# Binder variants against a bacterial peptidase M10 domain

The target was a bacterial peptidase M10 metallopeptidase domain-containing protein.

Target sequence: MRFLFASISFCLMALGQGAACAESIRDQEIAECRSGEIAVWNDGVDRPAIHSSLRIAYRHDDAPPWFDRSEVEALVSRAANAWAGCGVPVVIVPDAQADPRLPGTVRVQWSEAGSRGNFGLSNLSARTLSLGPGAFALLRSRNPSYNAMQTLQMVLSHELGHFFGLMAHSRRCIDVLSYYHDGKGARCFTRDPAGIGAFVEYRHTLPTACDIERCRAVNGLPPLQKSTAPAGRR

Starting minibinder sequence: MFELFDLFENMDIDNPFEKYEDMMIYLSSELSDNGFSAKKILKIINKVFDIFDNGKSKEEKKEEYEKLMKEVFEKGLKS

Modelled complex:
């Protein structure tokens, strides 16, 4: 005979302790960077941000017609705001008021030539983030169910990360800077390898806790999530 | 380039949306590094997608992929 009241009380205590009963493993990966989870492929060398502060300007010219100007501006703002945890100051400026000669100004633009067939491509010397209209059109034609806004949010966040100094791609599947494979058979890692296939895109659309801690480290800033020194130093 | 076929066939990700995005990322990165124009890159990627969607055996798809890549690099379809 089950004691229903005791079961309810125990669940409430468990819910109180592990308020994370509503959180997936993926949600925990997004919010928490554990020791040893910052790992990168051998495809770049991290550096400080391109300037001590960043100014992001968006130009809507040549955007695909299914990307509304105000919606894309909101995605640029979300990406920039999410990177603010890095500790490198970042602001959005209107394109009409952006001075491209000011250091730390990044132009977000739609350009086939600038993107070179990629969804997005960062040019640190030119300070351009070029979005690829043709790449988004090809994906749309091949996969009519793809979430264009989610994909664009991820691309914006990923490419902005390069301007903050994150040059190598992350080996951690959830990170916005991740690449799932190294092109040679090695795969990214996740806390939930059995669950990764349930997602249209496992990669988060904004910087994760690991993206942010990595960003702070390459810019010489203390971690937000302190790691306890293992050898109980006296 | 040619090793990418085995990567694409053996991706653990069962979601076709993620497979197409990853295929585009690796193909466009490799081809742009080899000096191909954006227009040519997107044409080549579309042909690769046609191969993967053609319903043929893995062995037949691999043969078609390798033939395509050989043509792309031997004929100098760059820029």
């Amino acid at each position: 005979m089950r004691f229903l009241f005791a079961s309810i009380s125990f669940c409430l205590m468990a819910l109180g302790q592990g308020a994370a009963c509503a959180e997936s493993i993926r949600d925990q990966e997004i919010a928490e960077c554990r020791s040893g989870e910052i790992a990168v492929w051998n495809d770049g060398v991290d550096r400080p941000a391109i300037h001590s502060s960043l100014r992001i300007a968006y130009r809507h010219d040549d955007a695909p017609p299914w990307f509304d100007r105000s919606e894309v501006e909101a995605l640029v703002s979300r990406a920039a705001n999410a990177w603010a945890g890095c500790g490198v100051p970042v602001v959005i400026v209107p394109d009409a008021q952006a001075d491209p000669r000011l250091p730390g100004t990044v132009r977000v633009q739609w350009s086939e030539a600038g993107s070179r067939g990629n969804f997005g491509l960062s040019n640190l010397s030119a300070r351009t983030l070029s979005l690829g209209p043709g790449a988004f059109a090809l994906l749309r034609s091949r996969n009519p169910s793809y979430n264009a806004m989610q994909t664009l949010q991820m691309v914006l966040s990923h490419e902005l990360g390069h301007f903050f100094g994150l040059m190598a791609h992350s080996r951690r599947c959830i990170d916005v800077l991740s690449y799932y494979h190294d092109g040679k058979g090695a795969r990214c890692f996740t806390r939930d390898p059995a669950g990764i296939g349930a997602f249209v895109e496992y990669r988060h659309t904004l910087p994760t806790a690991c993206d942010i801690e990595r960003c702070r480290a390459v810019n010489g800033l203390p971690p937000l999530q302190k790691s306890t020194a293992p050898a109980g130093r006296r | 380039m040619f090793e990418l076929f085995d990567l694409f066939e053996n991706m653990d990700i069962d979601n076709p949306f993620e497979k197409y995005e990853d295929m585009m990322i690796y193909l466009s990165s490799e081809l742009s590094d080899n000096g191909f124009s954006a227009k040519k890159i997107l044409k080549i990627i579309n042909k690769v997608f046609d191969i993967f969607d053609n319903g043929k055996s893995k062995e037949e798809k691999k043969e078609e992929y390798e033939k395509l890549m050989k043509e792309v690099f031997e004929k100098g379809l760059k820029s």

All structures and outcomes reflect a computed view of the interface, not laboratory measurements.

## Phe17Leu

The binder's Phe17, in helix 2, rested against target Asn143 and Val200. Changing it to leucine left the score about level, and the starting design remained the running best. Leu17 touched target Leu139, Tyr146 and Val200, apparently an even exchange.

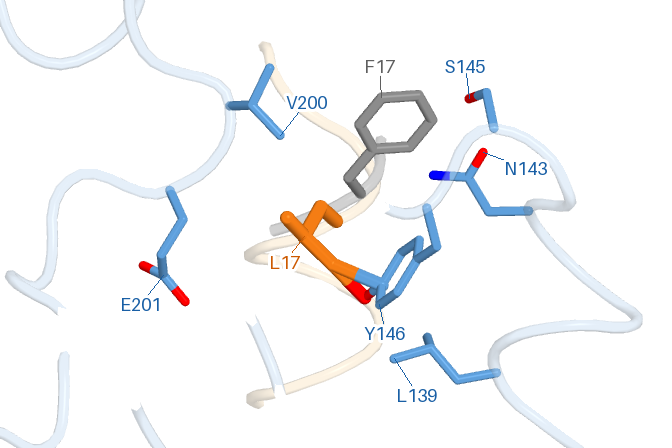
Phe17Leu, with the old side chain in gray, the new one in orange, and target residues including Leu139, Asn143, Tyr146 and Val200 in blue. Dashes in these pictures mark polar contacts in a single prediction; the description keeps to bonds found in a majority of the models.

## Ser28Thr

Ser28, also in binder helix 2, lay against target Asn118. The threonine variant was predicted to bind about as well and was not kept. Thr28 added contact with target Gly117 and a hydrogen bond to Asn118, without evident benefit.

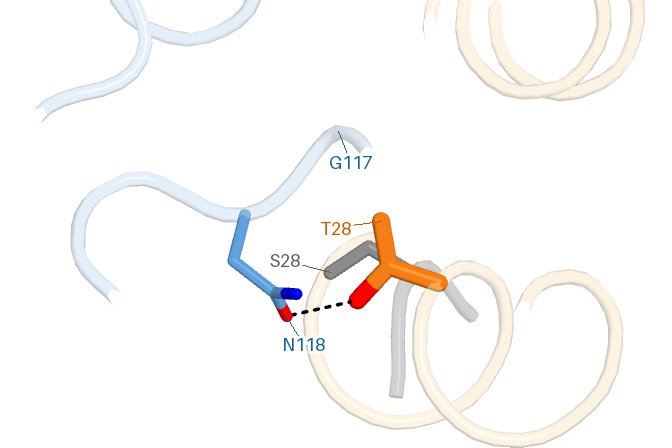
Ser28Thr beside target Gly117 and Asn118.

## Asp14Lys, Asp22Glu and Ala38Pro

In the binder, loop residue Asp14 had no steady contact, Asp22 in helix 2 touched target Tyr180 and formed a salt bridge with Arg203, and Ala38 in helix 3 met target Arg116. The variant roughly tied the running best and was dropped. Lys14 stayed free, Glu22 kept the bridge but approached the negative target Glu201, and Pro38 also reached target Glu112. Gains and losses may have cancelled.

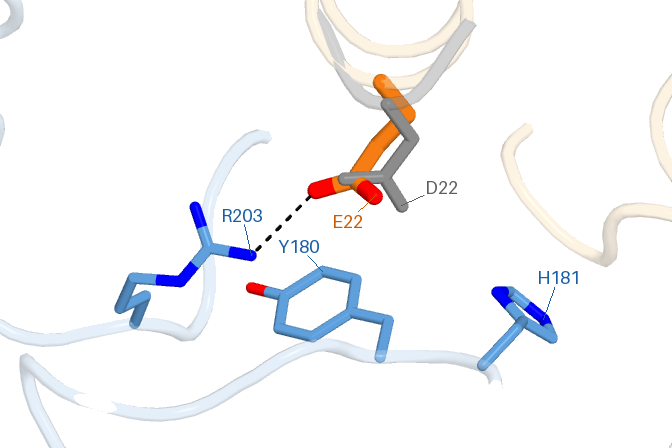
Asp22Glu with target Tyr180, His181 and Arg203.

## Asp22Asn

This change removed the charge through which binder Asp22 paired with target Arg203. Predicted binding was essentially unchanged, so aspartate stayed. Asn22 still touched target Tyr180, and the lost salt bridge had probably contributed little.

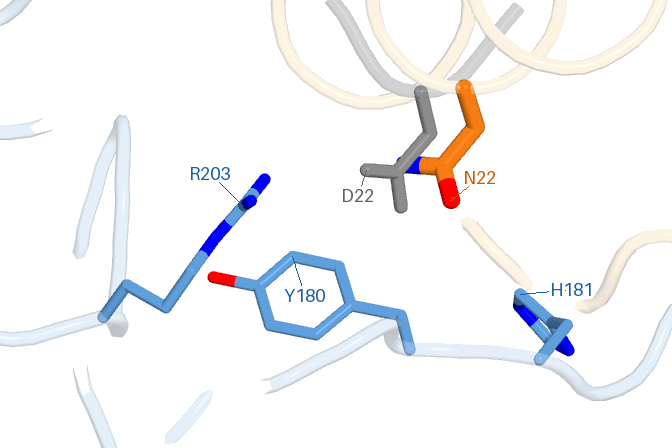
Asp22Asn with target Tyr180, His181 and Arg203.

## Asp22Met

The same aspartate, beside target Tyr180 and Arg203, became nonpolar methionine. The variant was comparable by the score and was not adopted. Met22 leaned on target Tyr179 and Tyr180 without a salt bridge, again suggesting a tolerant position.

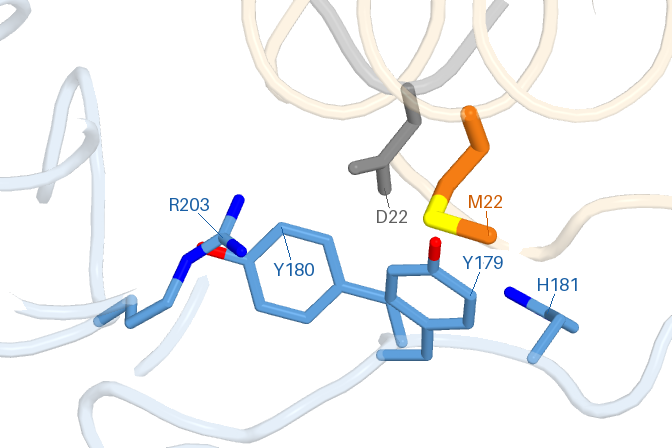
Asp22Met near target Tyr179, Tyr180 and Arg203.

## Glu18Phe

Glu18, in binder helix 2, hydrogen-bonded to target Tyr180 and sat close to target Glu201. With phenylalanine there, the design was predicted to bind better and became the running best. Phe18 made no steady target contact, while binder Ser28 gained one with target Gly117. Relief of repulsion between the glutamates was a plausible cause.

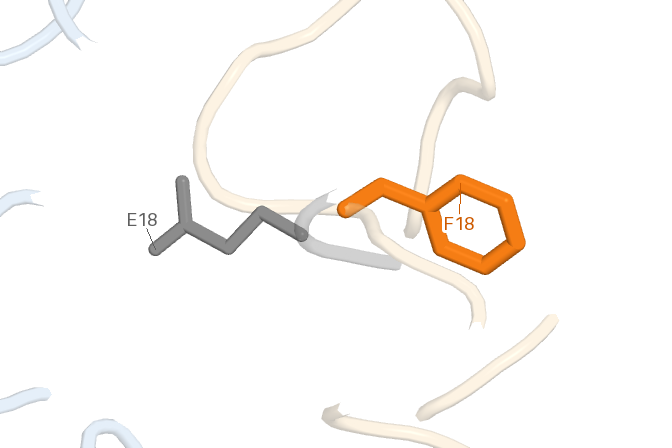
Glu18Phe, with the old binder laid onto the new pose and no target residue close enough to draw.

## Asn46Asp

Asn46, in binder helix 3, touched target Leu138 and hydrogen-bonded to Arg142 through both backbone and side chain. Aspartate made no appreciable difference to the score and was set aside. A salt bridge replaced the side-chain hydrogen bond, seemingly an interaction of similar worth.

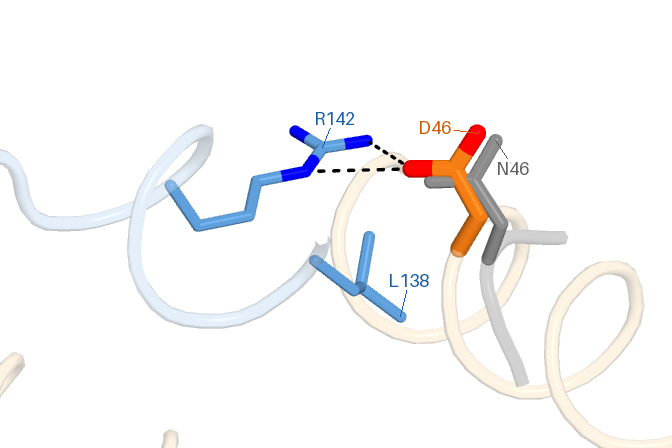
Asn46Asp with target Leu138 and Arg142.

## Met24Ile

Met24, in binder helix 2, spanned target Phe119, Ala135, Leu138 and Leu139. The isoleucine variant was superior by the score and was carried forward. Ile24 retained only Phe119, while binder Asn10 gained contacts with target Gly183 and Lys184. A shorter, less flexible side chain may have let the helix seat differently, but the local contacts did not explain the gain.

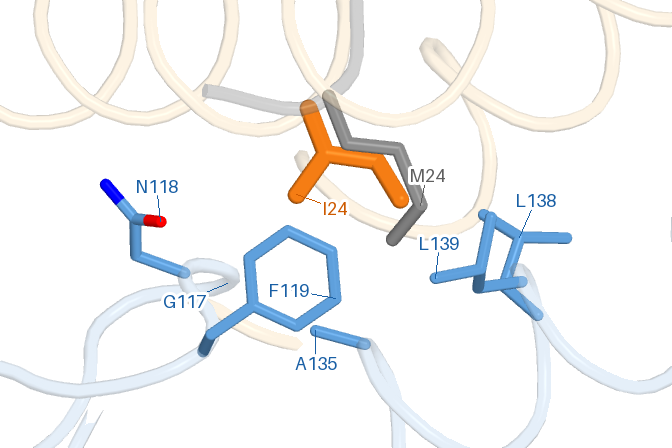
Met24Ile among target Phe119, Ala135, Leu138 and Leu139.

## Leu7Phe, Phe17Pro and Ile25Ser

Binder Leu7, in helix 1, grazed target His181 and Gly183. In helix 2, Phe17 touched target Tyr146 and Val200, while Ile25 lay against target Phe119 and Tyr179, its backbone hydrogen-bonded to Asn118. The variant was predicted to bind worse and was discarded.

Phe7 engaged its neighbours more firmly, and the Pro17 backbone bonded to target Asn143, but Ser25 only brushed the target. Binder Asn10 also lost contacts. Losing nonpolar bulk against the aromatic rings at position 25 was a likely cost, though it was not tested alone.

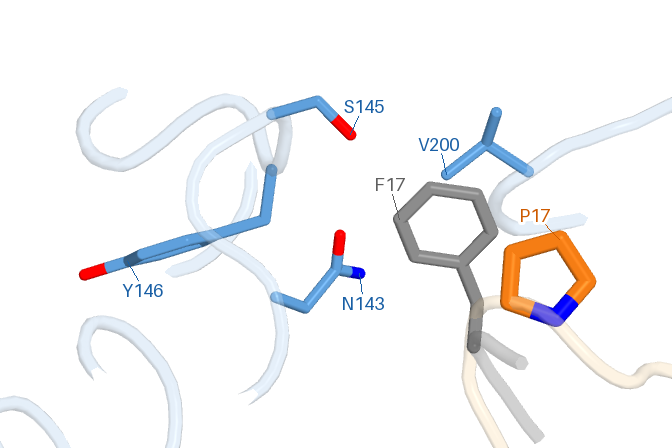
Phe17Pro with target Asn143, Tyr146 and Val200.

## Asp22Arg, Phe49Leu and Asp50His

Binder Asp22 now only skimmed the target. In helix 3, Phe49 contacted target Leu138 and Arg142, and Asp50 formed a salt bridge with that arginine. This variant was far inferior by the score and was rejected.

Arg22 hydrogen-bonded to target Tyr180, but Leu49 lost Leu138 and the backbone bond to Arg142, and His50 lost the bridge. A looser hold on Arg142, or added positive charge near target Arg203, could have been responsible.

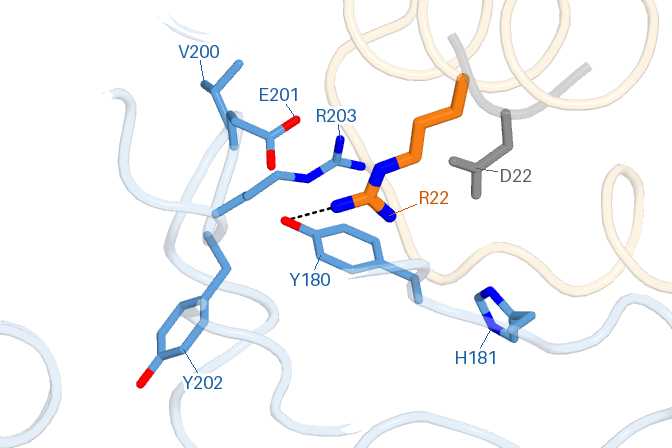
Asp22Arg near target Tyr180, Glu201 and Arg203.

## Leu7Met, Ile25Gln and Asp50Asn

These changes replaced binder Leu7, loosely beside target His181 and Gly183; Ile25, against target Phe119 and Tyr179; and Asp50, paired with target Arg142. Predicted binding worsened, and the running best stood. Met7 remained peripheral, Gln25 exchanged Phe119 for a hydrogen bond to target Arg203, and Asn50 held Arg142 by a hydrogen bond alone. The new bonds probably failed to repay the lost packing and charge pairing.

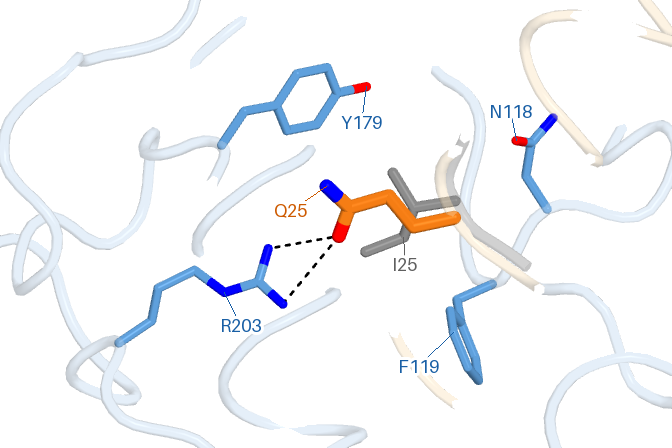
Ile25Gln with target Asn118, Phe119, Tyr179 and Arg203.

## Asp6Ser, Glu21Gln and Ile24Phe

Binder Asp6, in helix 1, grazed target Gly183. Glu21, in helix 2, touched target Phe119 and Leu139 and paired with Arg203 close to Glu201, while binder Ile24 met Phe119. The variant was inferior by the score and was not kept.

Ser6 stayed marginal, Gln21 moved to target Tyr180, and Phe24 covered the patch that methionine had once spanned. Binder Ile25 lost Phe119. The larger ring may have displaced its neighbours, although the losses at position 21 could also have mattered.

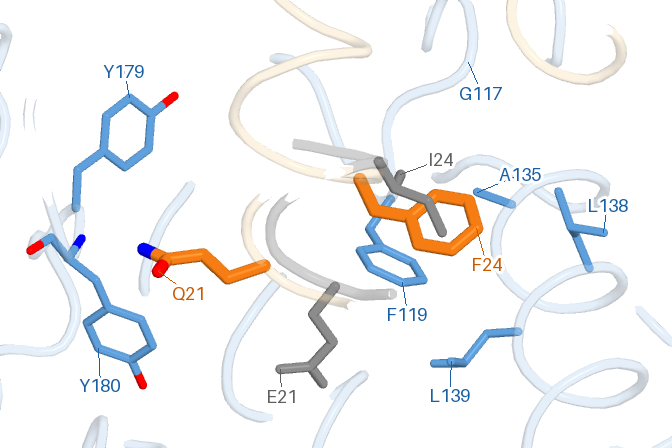
Ile24Phe and Glu21Gln with target Phe119, Ala135, Leu138, Leu139 and Tyr180.

## Glu21Met, Asn46Asp and Phe49Met

Binder Glu21 sat among target Phe119, Leu139, Glu201 and Arg203, while binder Asn46 and Phe49 both contacted target Leu138 and Arg142. The variant was predicted to bind better, and all three changes entered the running best.

Met21 reached target Phe119, Thr151 and Met154, Asp46 formed a salt bridge with Arg142, and Met49 stayed against Leu138 and Arg142. Since Asn46Asp alone had been neutral earlier, removing an acid from a partly nonpolar site near Glu201 was a reasonable explanation, but no variant isolated it.

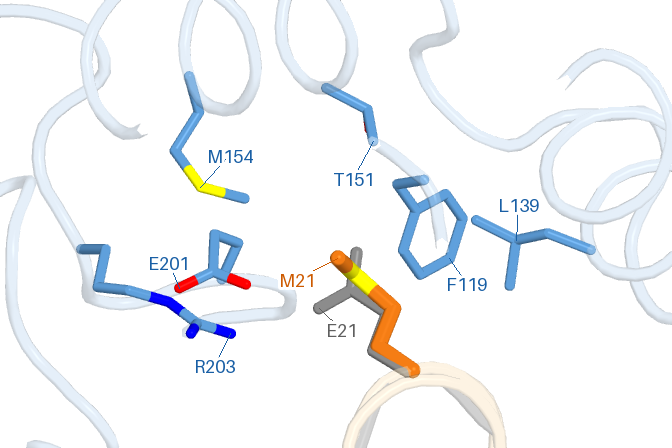
Glu21Met among target Phe119, Leu139, Thr151, Met154 and Glu201.

## Leu7Phe, Phe17Pro, Asp22Gln and Ala38Pro

Binder Leu7 touched target His181, and Phe17 lay against target Leu139, Tyr146 and Val200. Binder Asp22 made only glancing contacts, while Ala38 met target Glu112 and Arg116. The combination was superior by the score and became the running best.

Phe7 added target Tyr180, as did binder Asp12 and Ile13, the latter also reaching target Ile196. Pro17 traded Leu139 for target Asn143, while contacts at Gln22 and Pro38 changed little. Proline often suits the start of a helix and may have steadied the adjacent loop, though no single change could be credited. Leu7Phe and Phe17Pro had also accompanied Ile25Ser, which cast further suspicion on that serine.

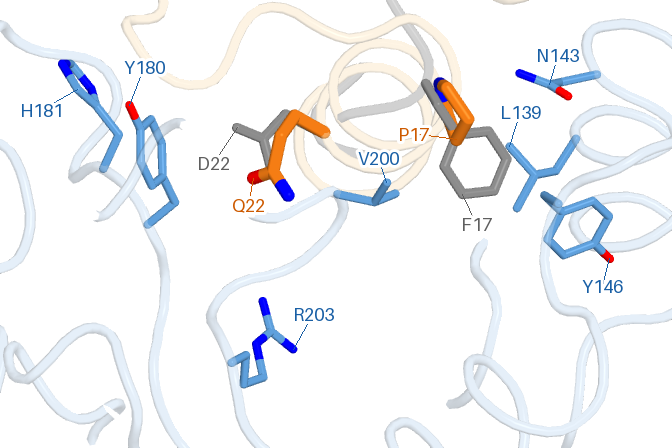
Phe17Pro and Asp22Gln with target Asn143, Tyr146, Tyr180, Val200 and Arg203.

## Met11Tyr, Ile13Tyr, Met21Glu and Leu42Ser

Binder loop residues Met11 and Ile13 touched target Tyr180, with Ile13 also against Ile196. Binder Met21 contacted target Phe119 and Leu139, and Leu42, in helix 3, covered target Gly117, Gly134 and Ala135. The variant was predicted to bind far worse and was discarded.

The pose shifted, leaving Tyr11, Tyr13 and Ser42 with little or no contact. Glu21 again approached target Glu201, and binder Asp12 lost its bonds to target Tyr180 and Arg187. Several anchors were probably weakened at once, and their shares could not be separated.

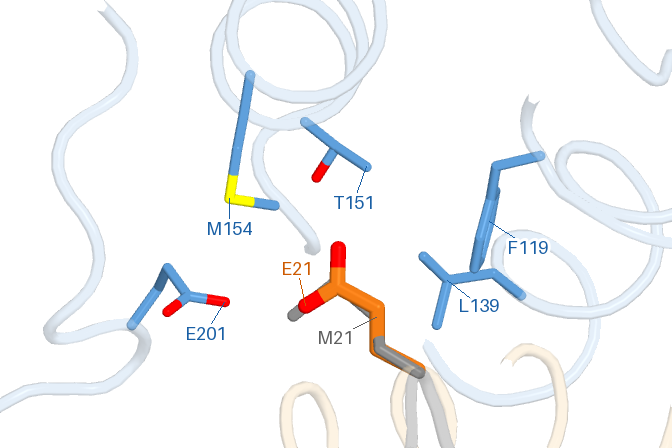
Met21Glu with target Phe119, Leu139 and Glu201.

## The final design

The overall best was the variant that added Leu7Phe, Phe17Pro, Asp22Gln and Ala38Pro to the previously retained Glu18Phe, Met24Ile, Glu21Met, Asn46Asp and Phe49Met. It was predicted to bind far better than the starting design, with a confidently modelled interface.

Final sequence: MFELFDFFENMDIDNPPFKYMQMIIYLSSELSDNGFSPKKILKIIDKVMDIFDNGKSKEEKKEEYEKLMKEVFEKGLKS

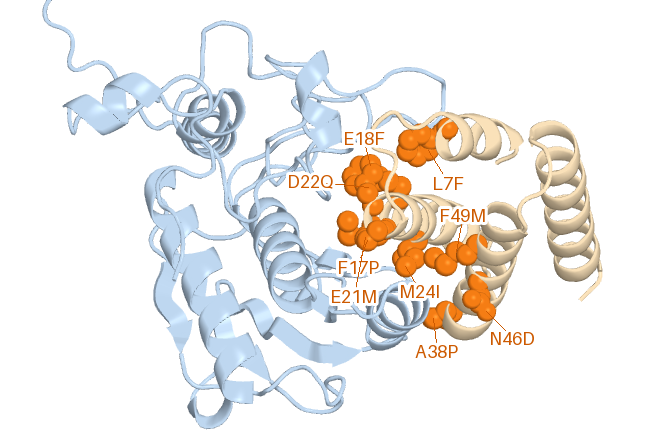
The final complex, with the target in pale blue, the binder in pale orange, and side chains that differ from the start as orange spheres.

## What the target wants from a binder

The predictions favored a nonpolar core, with binder Met21, Ile24, Ile25, Leu42, Ile45 and Met49 covering target Phe119, Ala135, Leu138, Leu139 and Tyr179. Fit appeared to matter more than reach, since isoleucine at position 24 outscored the wider-ranging methionine.

Around that core, they favored acids at binder positions 50 and 53 facing target Arg142, with either aspartate or asparagine at 46, although Asp53 was never varied. Binder Phe7, Met11, Ile13 and Phe18 ultimately gathered around target Tyr180, with Asp12 paired to target Arg187. Prolines were accommodated at positions 17 and 38, and position 22 accepted acidic, amide or nonpolar side chains.

The predictions argued against an acid at binder position 18, and probably at 21, both near target Glu201. With less certainty, because the changes came in groups, they also disfavored polar residues at 25 and 42, tyrosines at 11 and 13, arginine at 22, phenylalanine at 24, and loss of the negative charge at 50.